The target was a bacterial nuclear transport factor 2 family protein.

Target sequence: MNTAEGVLDLHRVAINDRDLEAYRATMHFPFTYQNYSGVALTIATAADVGSAAQLPWNIILRSDPKWRQTTFDTVEAVARSVSSAVFKVRFRRIDDGGRASGAYQAIWIATFRDGRWGIQFRHNLGLEEA

Starting nanobody, numbered sequentially along its chain: QVQLVESGGGLVQAGGSLRLSCAASGSISGIYKMGWYRQAPGKERELVAAIFSFVSITYYADSVKGRFTISRDNAKNTVYLQMNSLKPEDTAVYYCAARKTRERFDYWGQGTQVTVSS

The two are predicted to dock like this:
């Protein structure tokens, strides 16, 4: 089933497994990413995906070298239309010893274009305040 | 372990058609991607087409768009590549590949030869 939730979950799997083909396939373009530490990038087309500096697992590993995978605590649709879904995501990073980080929050936006859902925007807000 | 068994390769004249099959067996829970790669002599292996489980996403290399169609029969855990309007440049060994969640490597079939004569 082609749903915004389905593509969001596959996009997360692609990041966890460092699967460039799945990562690219779950995106729509132009794609924008920002985070709490000043990373900002726009990727104009699918052909532009693949620069090592732009790949999410490389961005994560630079700040968290022991990161192994990301797990979602919650995925909440906060706005939705026939062509767009905006999700508030609460997630944790699991290290190579199985320990979970504090909770992070992010906004992920999926769009329906060309007959499929794809992720068009991510903004990682950083660690949730206690 | 995942086992992938390919079939359907062979010799065909330009303009003809072939259908490749790849049956997956073993520990197949968690497979999220299956696809076809090809490798011609002296060239790097390239992704031709892929299908992503649980979403309606397919991928095709530009050189095969409009001619090749990937599909999946979930009941049989089998992926097909329908190859139409074949050209001599499609000549290669075609490999089925699959990838499971939480694994950072692909499972590969043995490959099947496709030869397109002019």
């Amino acid at each position: 089933m082609n749903t915004a939730e389905g593509v969001l979950d596959l996009h997360r799997v692609a990041i966890n497994d460092r699967d460039l083909e799945a990562y690219r396939a779950t995106m729509h373009f132009p794609f924008t990413y920002q985070n709490y530490s000043g990373v900002a990038l726009t990727i104009a087309t699918a052909a532009d995906v693949g620069s090592a500096a732009q790949l999410p697992w490389n961005i994560i590993l630079r700040s968290d070298p022991k990161w192994r995978q990301t797990t979602f605590d919650t995925v909440e649709a906060v706005a939705r239309s026939v062509s767009s879904a905006v999700f508030k995501v609460r997630f944790r990073r699991i290290d190579d010893g199985g320990r979970a980080s504090g909770a992070y929050q992010a906004i992920w936006i999926a769009t329906f274009r060309d007959g499929r859902w794809g992720i068009q925007f991510r903004h990682n807000l950083g660690l949730e305040e206690a | 372990q995942v086992q992938l068994v390919e079939s359907g390769g062979g010799l065909v004249q330009a303009g003809g058609s072939l259908r490749l099959s790849c049956a997956a067996s073993g520990s197949i829970s968690g497979i999220y991607k299956m696809g076809w790669y090809r490798q011609a002599p002296g060239k790097e292996r390239e992704l031709v087409a892929a299908i992503f489980s649980f979403v309606s996403i397919t991928y095709y290399a530009d050189s095969v768009k409009g001619r090749f169609t990937i599909s999946r029969d979930n009941a049989k855990n089998t992926v097909y590549l329908q190859m139409n309007s074949l050209k001599p440049e499609d000549t290669a060994v075609y490999y089925c590949a699959a990838r499971k969640t939480r694994e950072r490597f692909d499972y590969w079939g043995q490959g099947t030869q496709v030869t397109v004569s002019s």

All structures and binding outcomes here came from computational prediction, and none was measured.

## Mutant 1: K33S and K100R

The nanobody carrying K33S and K100R scored far below the parent sequence, initially the starting design. In CDR1, K33 had formed salt bridges with the target's acidic D19 and E21, whereas K100 in CDR3 only grazed target D17. The mutant could not be placed reliably. Serine is short and uncharged, so losing those bridges was the likelier cause.

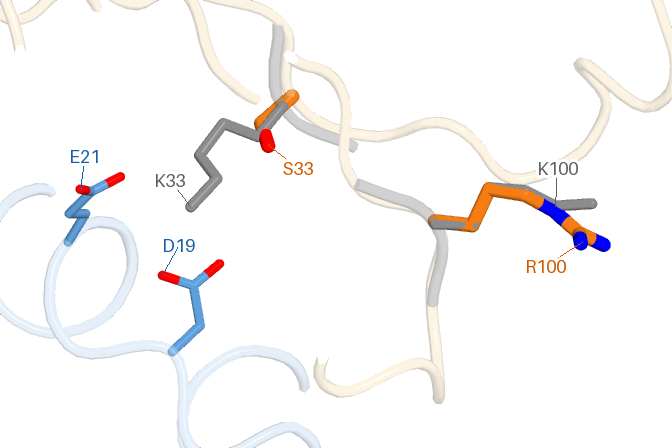
K33S and K100R overlaid on the parent pose near target D19 and E21, with old side chains gray, new ones orange and target residues blue. The close-ups each come from a single predicted structure, whose polar contacts are dashed; some don't hold up in repeat predictions, and the text doesn't count them.

## Mutant 2: F54S and R104Y

F54S with R104Y was predicted to bind more weakly than the parent. CDR3's R104 had hydrogen-bonded to the backbone of target N16 and R68 and rested against D17 and R18. Tyrosine kept only the D17 contact, and the lost bonds may have outweighed any relief from like-charge repulsion with target R18. Position 54 in CDR2 touched the target only lightly with either residue.

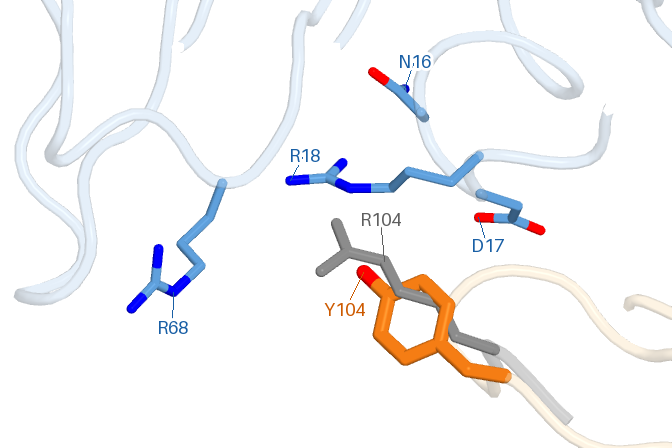
R104Y beside target N16, D17, R18 and R68.

## Mutant 3: I57Q and R99T

Combining I57Q and R99T put the score far below the parent's, with no dependable binding geometry. CDR2's I57 had lain against target A25 and T26, while CDR3's R99 hydrogen-bonded to the target's D17 backbone and contacted D19. Either a polar amide replacing a hydrophobic contact or a threonine too short to reach could have been responsible.

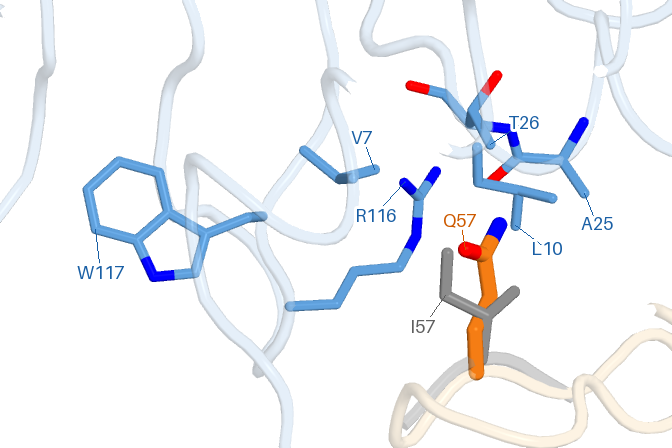
I57Q overlaid on the parent pose near target A25, T26 and R116.

## Mutant 4: Y32R and R102G

Y32R and R102G together scored far below the parent. CDR1's Y32 had covered target L10 and V13 while contacting and hydrogen-bonding to D19. CDR3's R102 had bonded to target Q69 and, through its own backbone, to D17. The mutant's placement was uncertain, but a charged arginine plausibly suited the hydrophobic patch poorly.

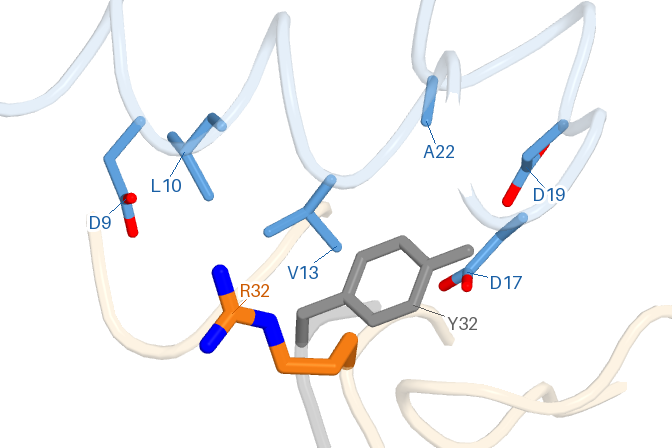
Y32R near target L10, V13 and D19.

## Mutant 5: F54M and R102K

With F54M and R102K, the score stayed about level with the parent's, and neither substitution was kept. Methionine settled against target L10 and V13, where phenylalanine had only brushed M1. K102 preserved the backbone bond to target D17 but lost the bond to Q69, and binder S56 left target N2. Gains and losses may have cancelled.

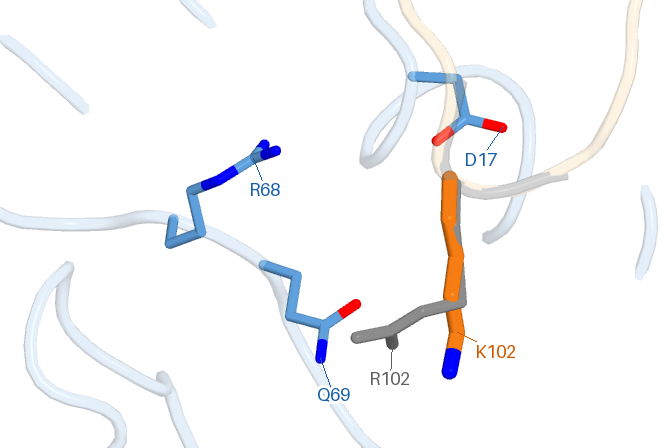
R102K beside target D17, R68 and Q69.

## Mutant 6: S56D and R104W

The pair S56D and R104W left predicted binding essentially unchanged, and the parent was retained. In CDR2, S56 had rested against target N2, whereas aspartate only skimmed N2 and R116. Tryptophan gave up R104's hydrogen bonds but lay against target R18 and R68. Aromatic rings pair well with arginine, which may have compensated, although S56D could also have masked a loss.

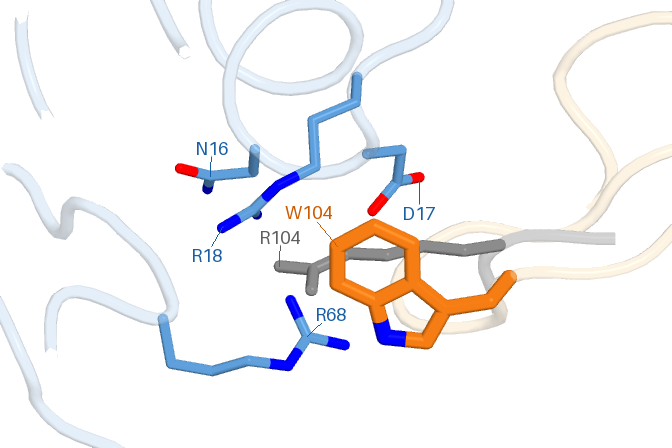
R104W among target N16, D17, R18 and R68.

## Mutant 7: Y32E and T101F

Introducing Y32E and T101F dropped the score far below the parent's, and no reliable complex emerged. Glutamate removed the ring from target L10 and V13 and would bring negative charge near D19. Phenylalanine may also have been too bulky where CDR3's T101 had met target V13.

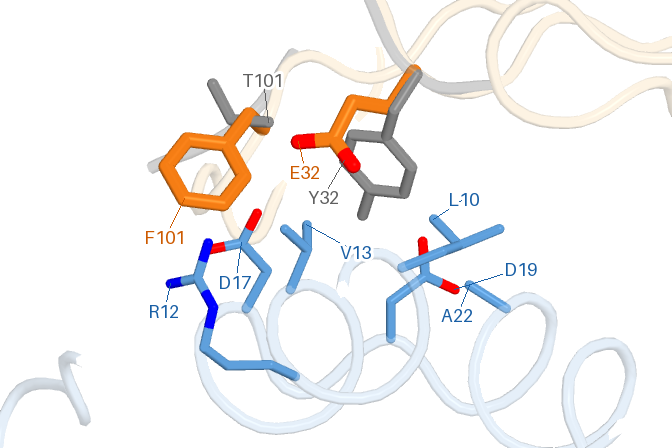
Y32E and T101F overlaid on the parent pose near target L10, V13 and D19.

## Mutant 8: S56G and R99K

A mutant with S56G and R99K was predicted to bind more weakly, and its position on the target was uncertain. Lysine kept R99's charge but lacked the guanidinium group, which may be needed to engage target D17 and D19 together. Glycine also removed the serine side chain near target N2, so the cause remained ambiguous.

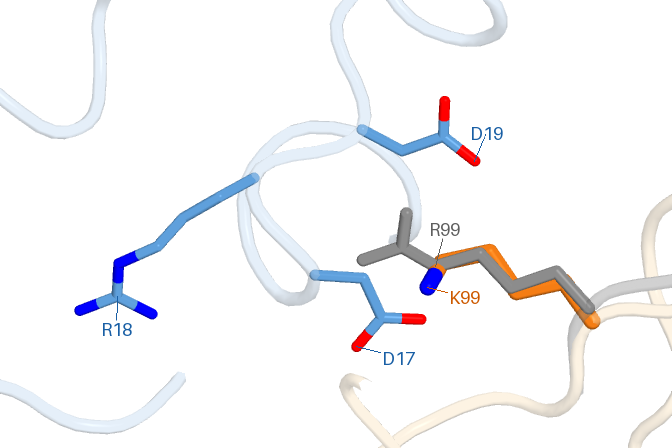
R99K near target D17, R18 and D19.

## Mutant 9: F54G and R102G

F54G with R102G scored far above the parent and became the new parent sequence. G54 grazed target M1 as phenylalanine had, and G102 kept the backbone bond to D17 while losing the bond to Q69. These contacts did not explain the gain; glycine may have let the loops settle with less strain. The presence of R102G here also pointed to Y32R as the likelier problem in mutant 4.

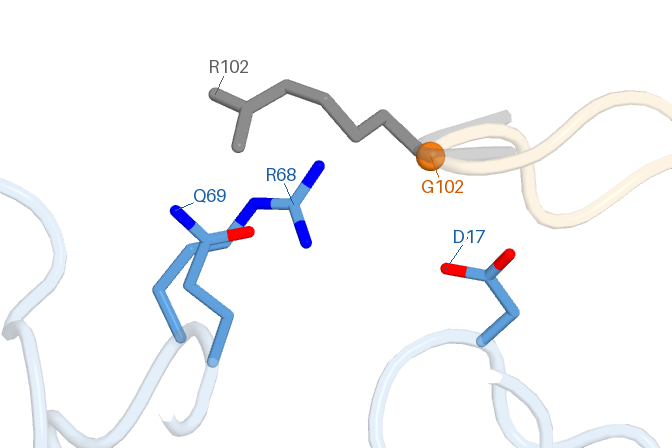
R102G beside target D17, R68 and Q69.

## Mutant 10: K33R and S56D

Adding K33R and S56D gave tighter predicted binding, and both were carried forward. R33 kept the salt bridge to target D19 but now simply lay against E21, while residue 56 moved from target N2 to M1. Binder F52 gained contact with E21, framework Y37 lost its hydrogen bond to it, and T101 left target V13. Positive charge still faced the acidic pair, but this mixed exchange credited neither substitution alone.

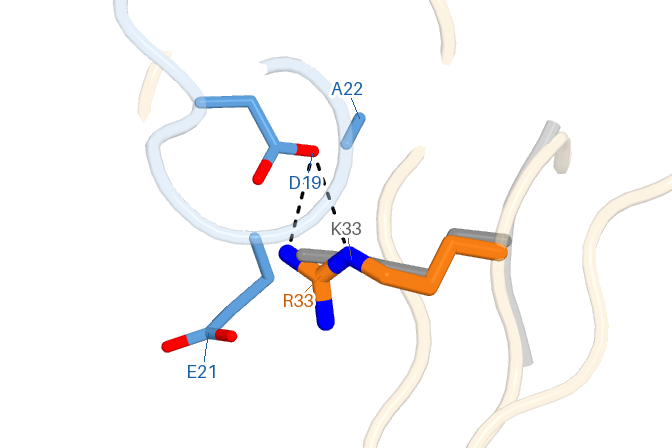
K33R near target D19, E21 and A22.

## Mutant 11: F52Y and R99V

The score fell far below the new parent's with F52Y and R99V. Tyrosine in CDR2 retained F52's contacts with target L10, A22 and A25, though both it and binder R33 lost their close fit against E21. Valine lost the hydrogen bond to the target's D17 backbone and hardly reached D19. As in mutants 3 and 8, replacing R99 was a likely cause.

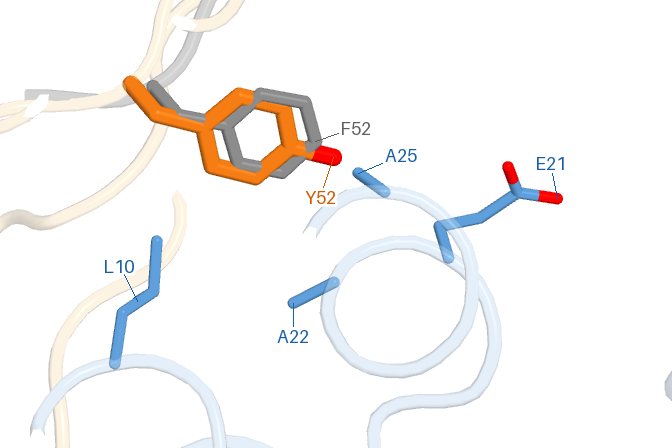
F52Y against target L10, E21, A22 and A25.

## Mutant 12: F52L and G54W

F52L and G54W scored above the parent, and this mutant replaced it. Leucine still covered target L10, A22 and A25 but released E21. Tryptophan added hydrophobic contact with L10, where glycine had only skimmed M1. Binder R33 regained its salt bridge to target E21 and Y37 its hydrogen bond, while binder L47 left E21 and I57 left A25. The smaller leucine may have made room for that polar network, though its effect was not isolated.

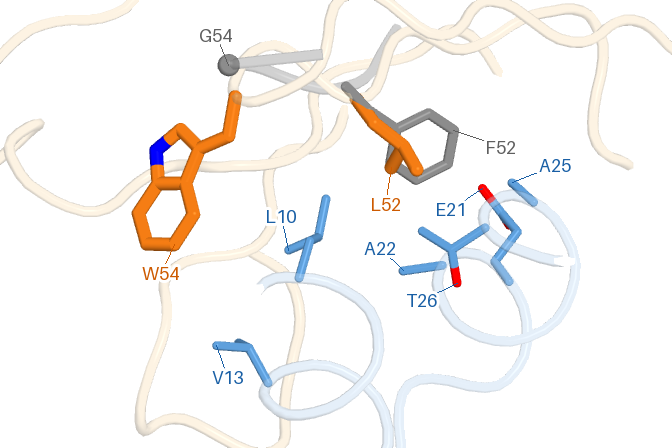
F52L and G54W near target L10, V13, E21, A22 and A25.

## Mutant 13: Y32F and G102Q

Predicted binding became far weaker with Y32F and G102Q, and the mutant had no trustworthy placement. Phenylalanine kept the ring but lacked the hydroxyl for bonding to target D19. Glutamine may instead have disturbed the loop whose backbone bonded to target D17, although arginine and lysine had both maintained that bond.

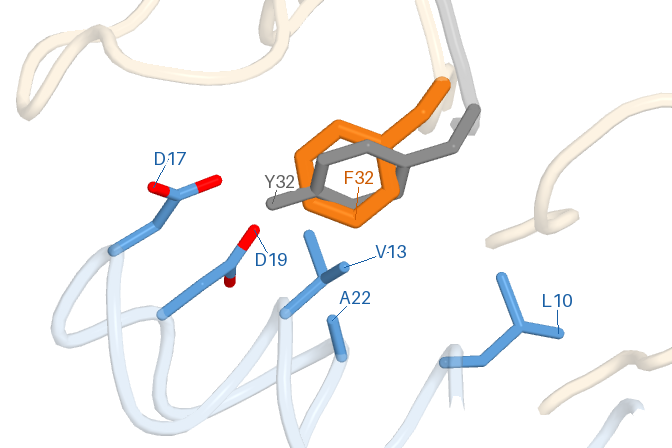
Y32F near target L10, V13 and D19.

## Mutant 14: I57F and E103D

I57F paired with E103D scored far below the parent. I57 by then rested against target R116; phenylalanine kept that contact and added A25. Binder W54 gained target V13, but V55 lost its backbone hydrogen bond to target N2. CDR3's residue 103 only brushed target D17 in either form. The larger ring may have displaced CDR2, but the contacts did not account for so large a drop.

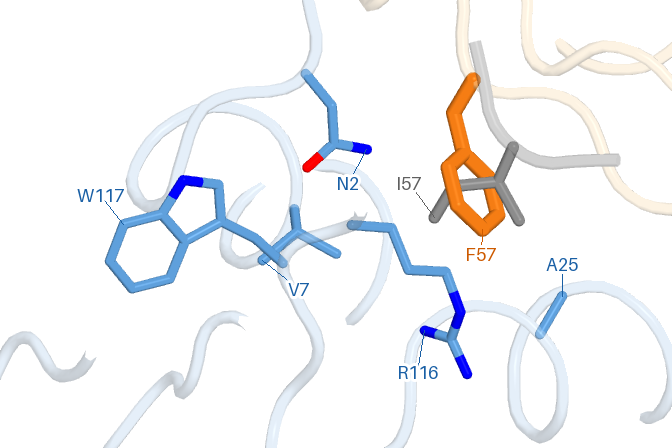
I57F near target N2, A25 and R116.

## Mutant 15: I57P and R99Y

Together, I57P and R99Y were predicted to bind far more weakly, with no convincing arrangement on the target. Proline may have distorted CDR2 near target R116, while tyrosine removed the positive charge beside target D17 and D19.

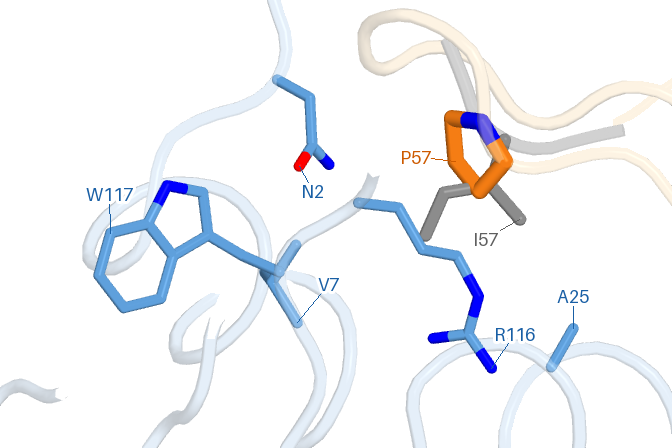
I57P overlaid on the parent pose near target A25 and R116.

## Mutant 16: E103L and R104F

E103L with R104F scored far below the parent. Leucine, like glutamate, scarcely met target D17. Phenylalanine retained contact with target D17, R18 and R68 and removed the like-charge pairing, but lost the hydrogen bonds to the N16 and R68 backbone. Tryptophan had lost those too in mutant 6 without a net penalty, so the smaller ring, E103L or the changed parent probably contributed.

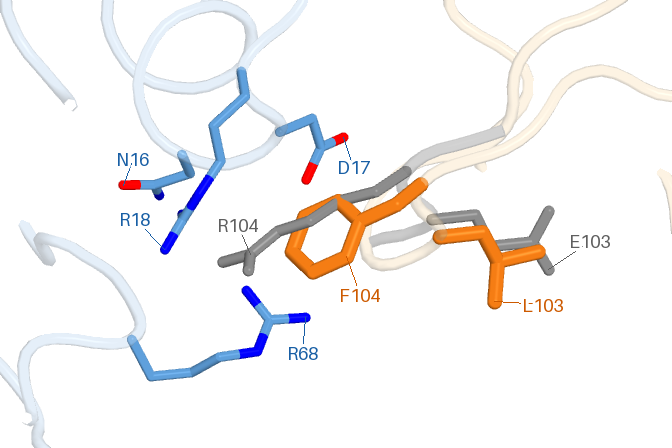
R104F and E103L near target N16, D17, R18 and R68.

## What the predictions favored

Mutant 12 was the best design overall, with a confidently modelled interface and a score far above the start. It carried K33R, F52L, F54W, S56D and R102G.

Final sequence: QVQLVESGGGLVQAGGSLRLSCAASGSISGIYRMGWYRQAPGKERELVAAILSWVDITYYADSVKGRFTISRDNAKNTVYLQMNSLKPEDTAVYYCAARKTGERFDYWGQGTQVTVSS

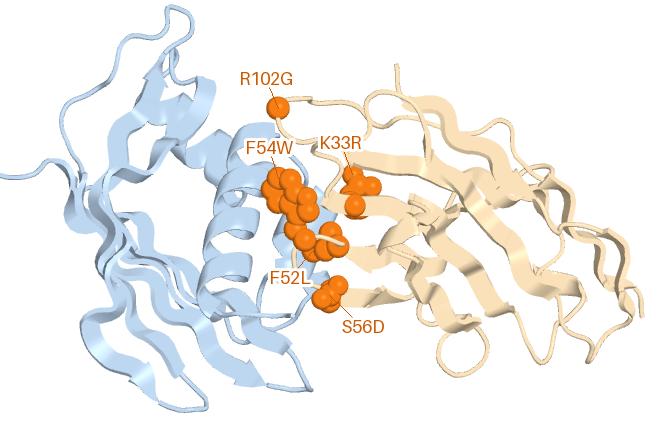
The final complex, with the target pale blue, the nanobody pale orange and side chains that differ from the start as orange spheres.

The predictions favored positive and hydrogen-bonding side chains facing target D17, D19 and E21. Binder R33 bridged D19 and E21, Y37 and Y59 bonded to E21, and R99 engaged D19 and the D17 backbone. Next to these, target L10, V13, A22 and A25 suited hydrophobic cover from binder Y32, L52 and W54, with Y32 also bonding to D19.

At the edges, the favored binder had V55 against target G6, V7 and L10, D56 bonded to the M1 backbone, and I57 against R116. Glycine sufficed at binder position 102, whose backbone met target D17, while R104 bonded to the target's N16 and R68 backbone despite nearby positive charges.

Every mutant that replaced Y32, I57, R99 or E103, or removed the charge at 33, scored below its parent, and aromatics at 104 brought no net gain. The predictions therefore argued against those changes, although the substitutions always came in pairs, leaving individual blame an inference.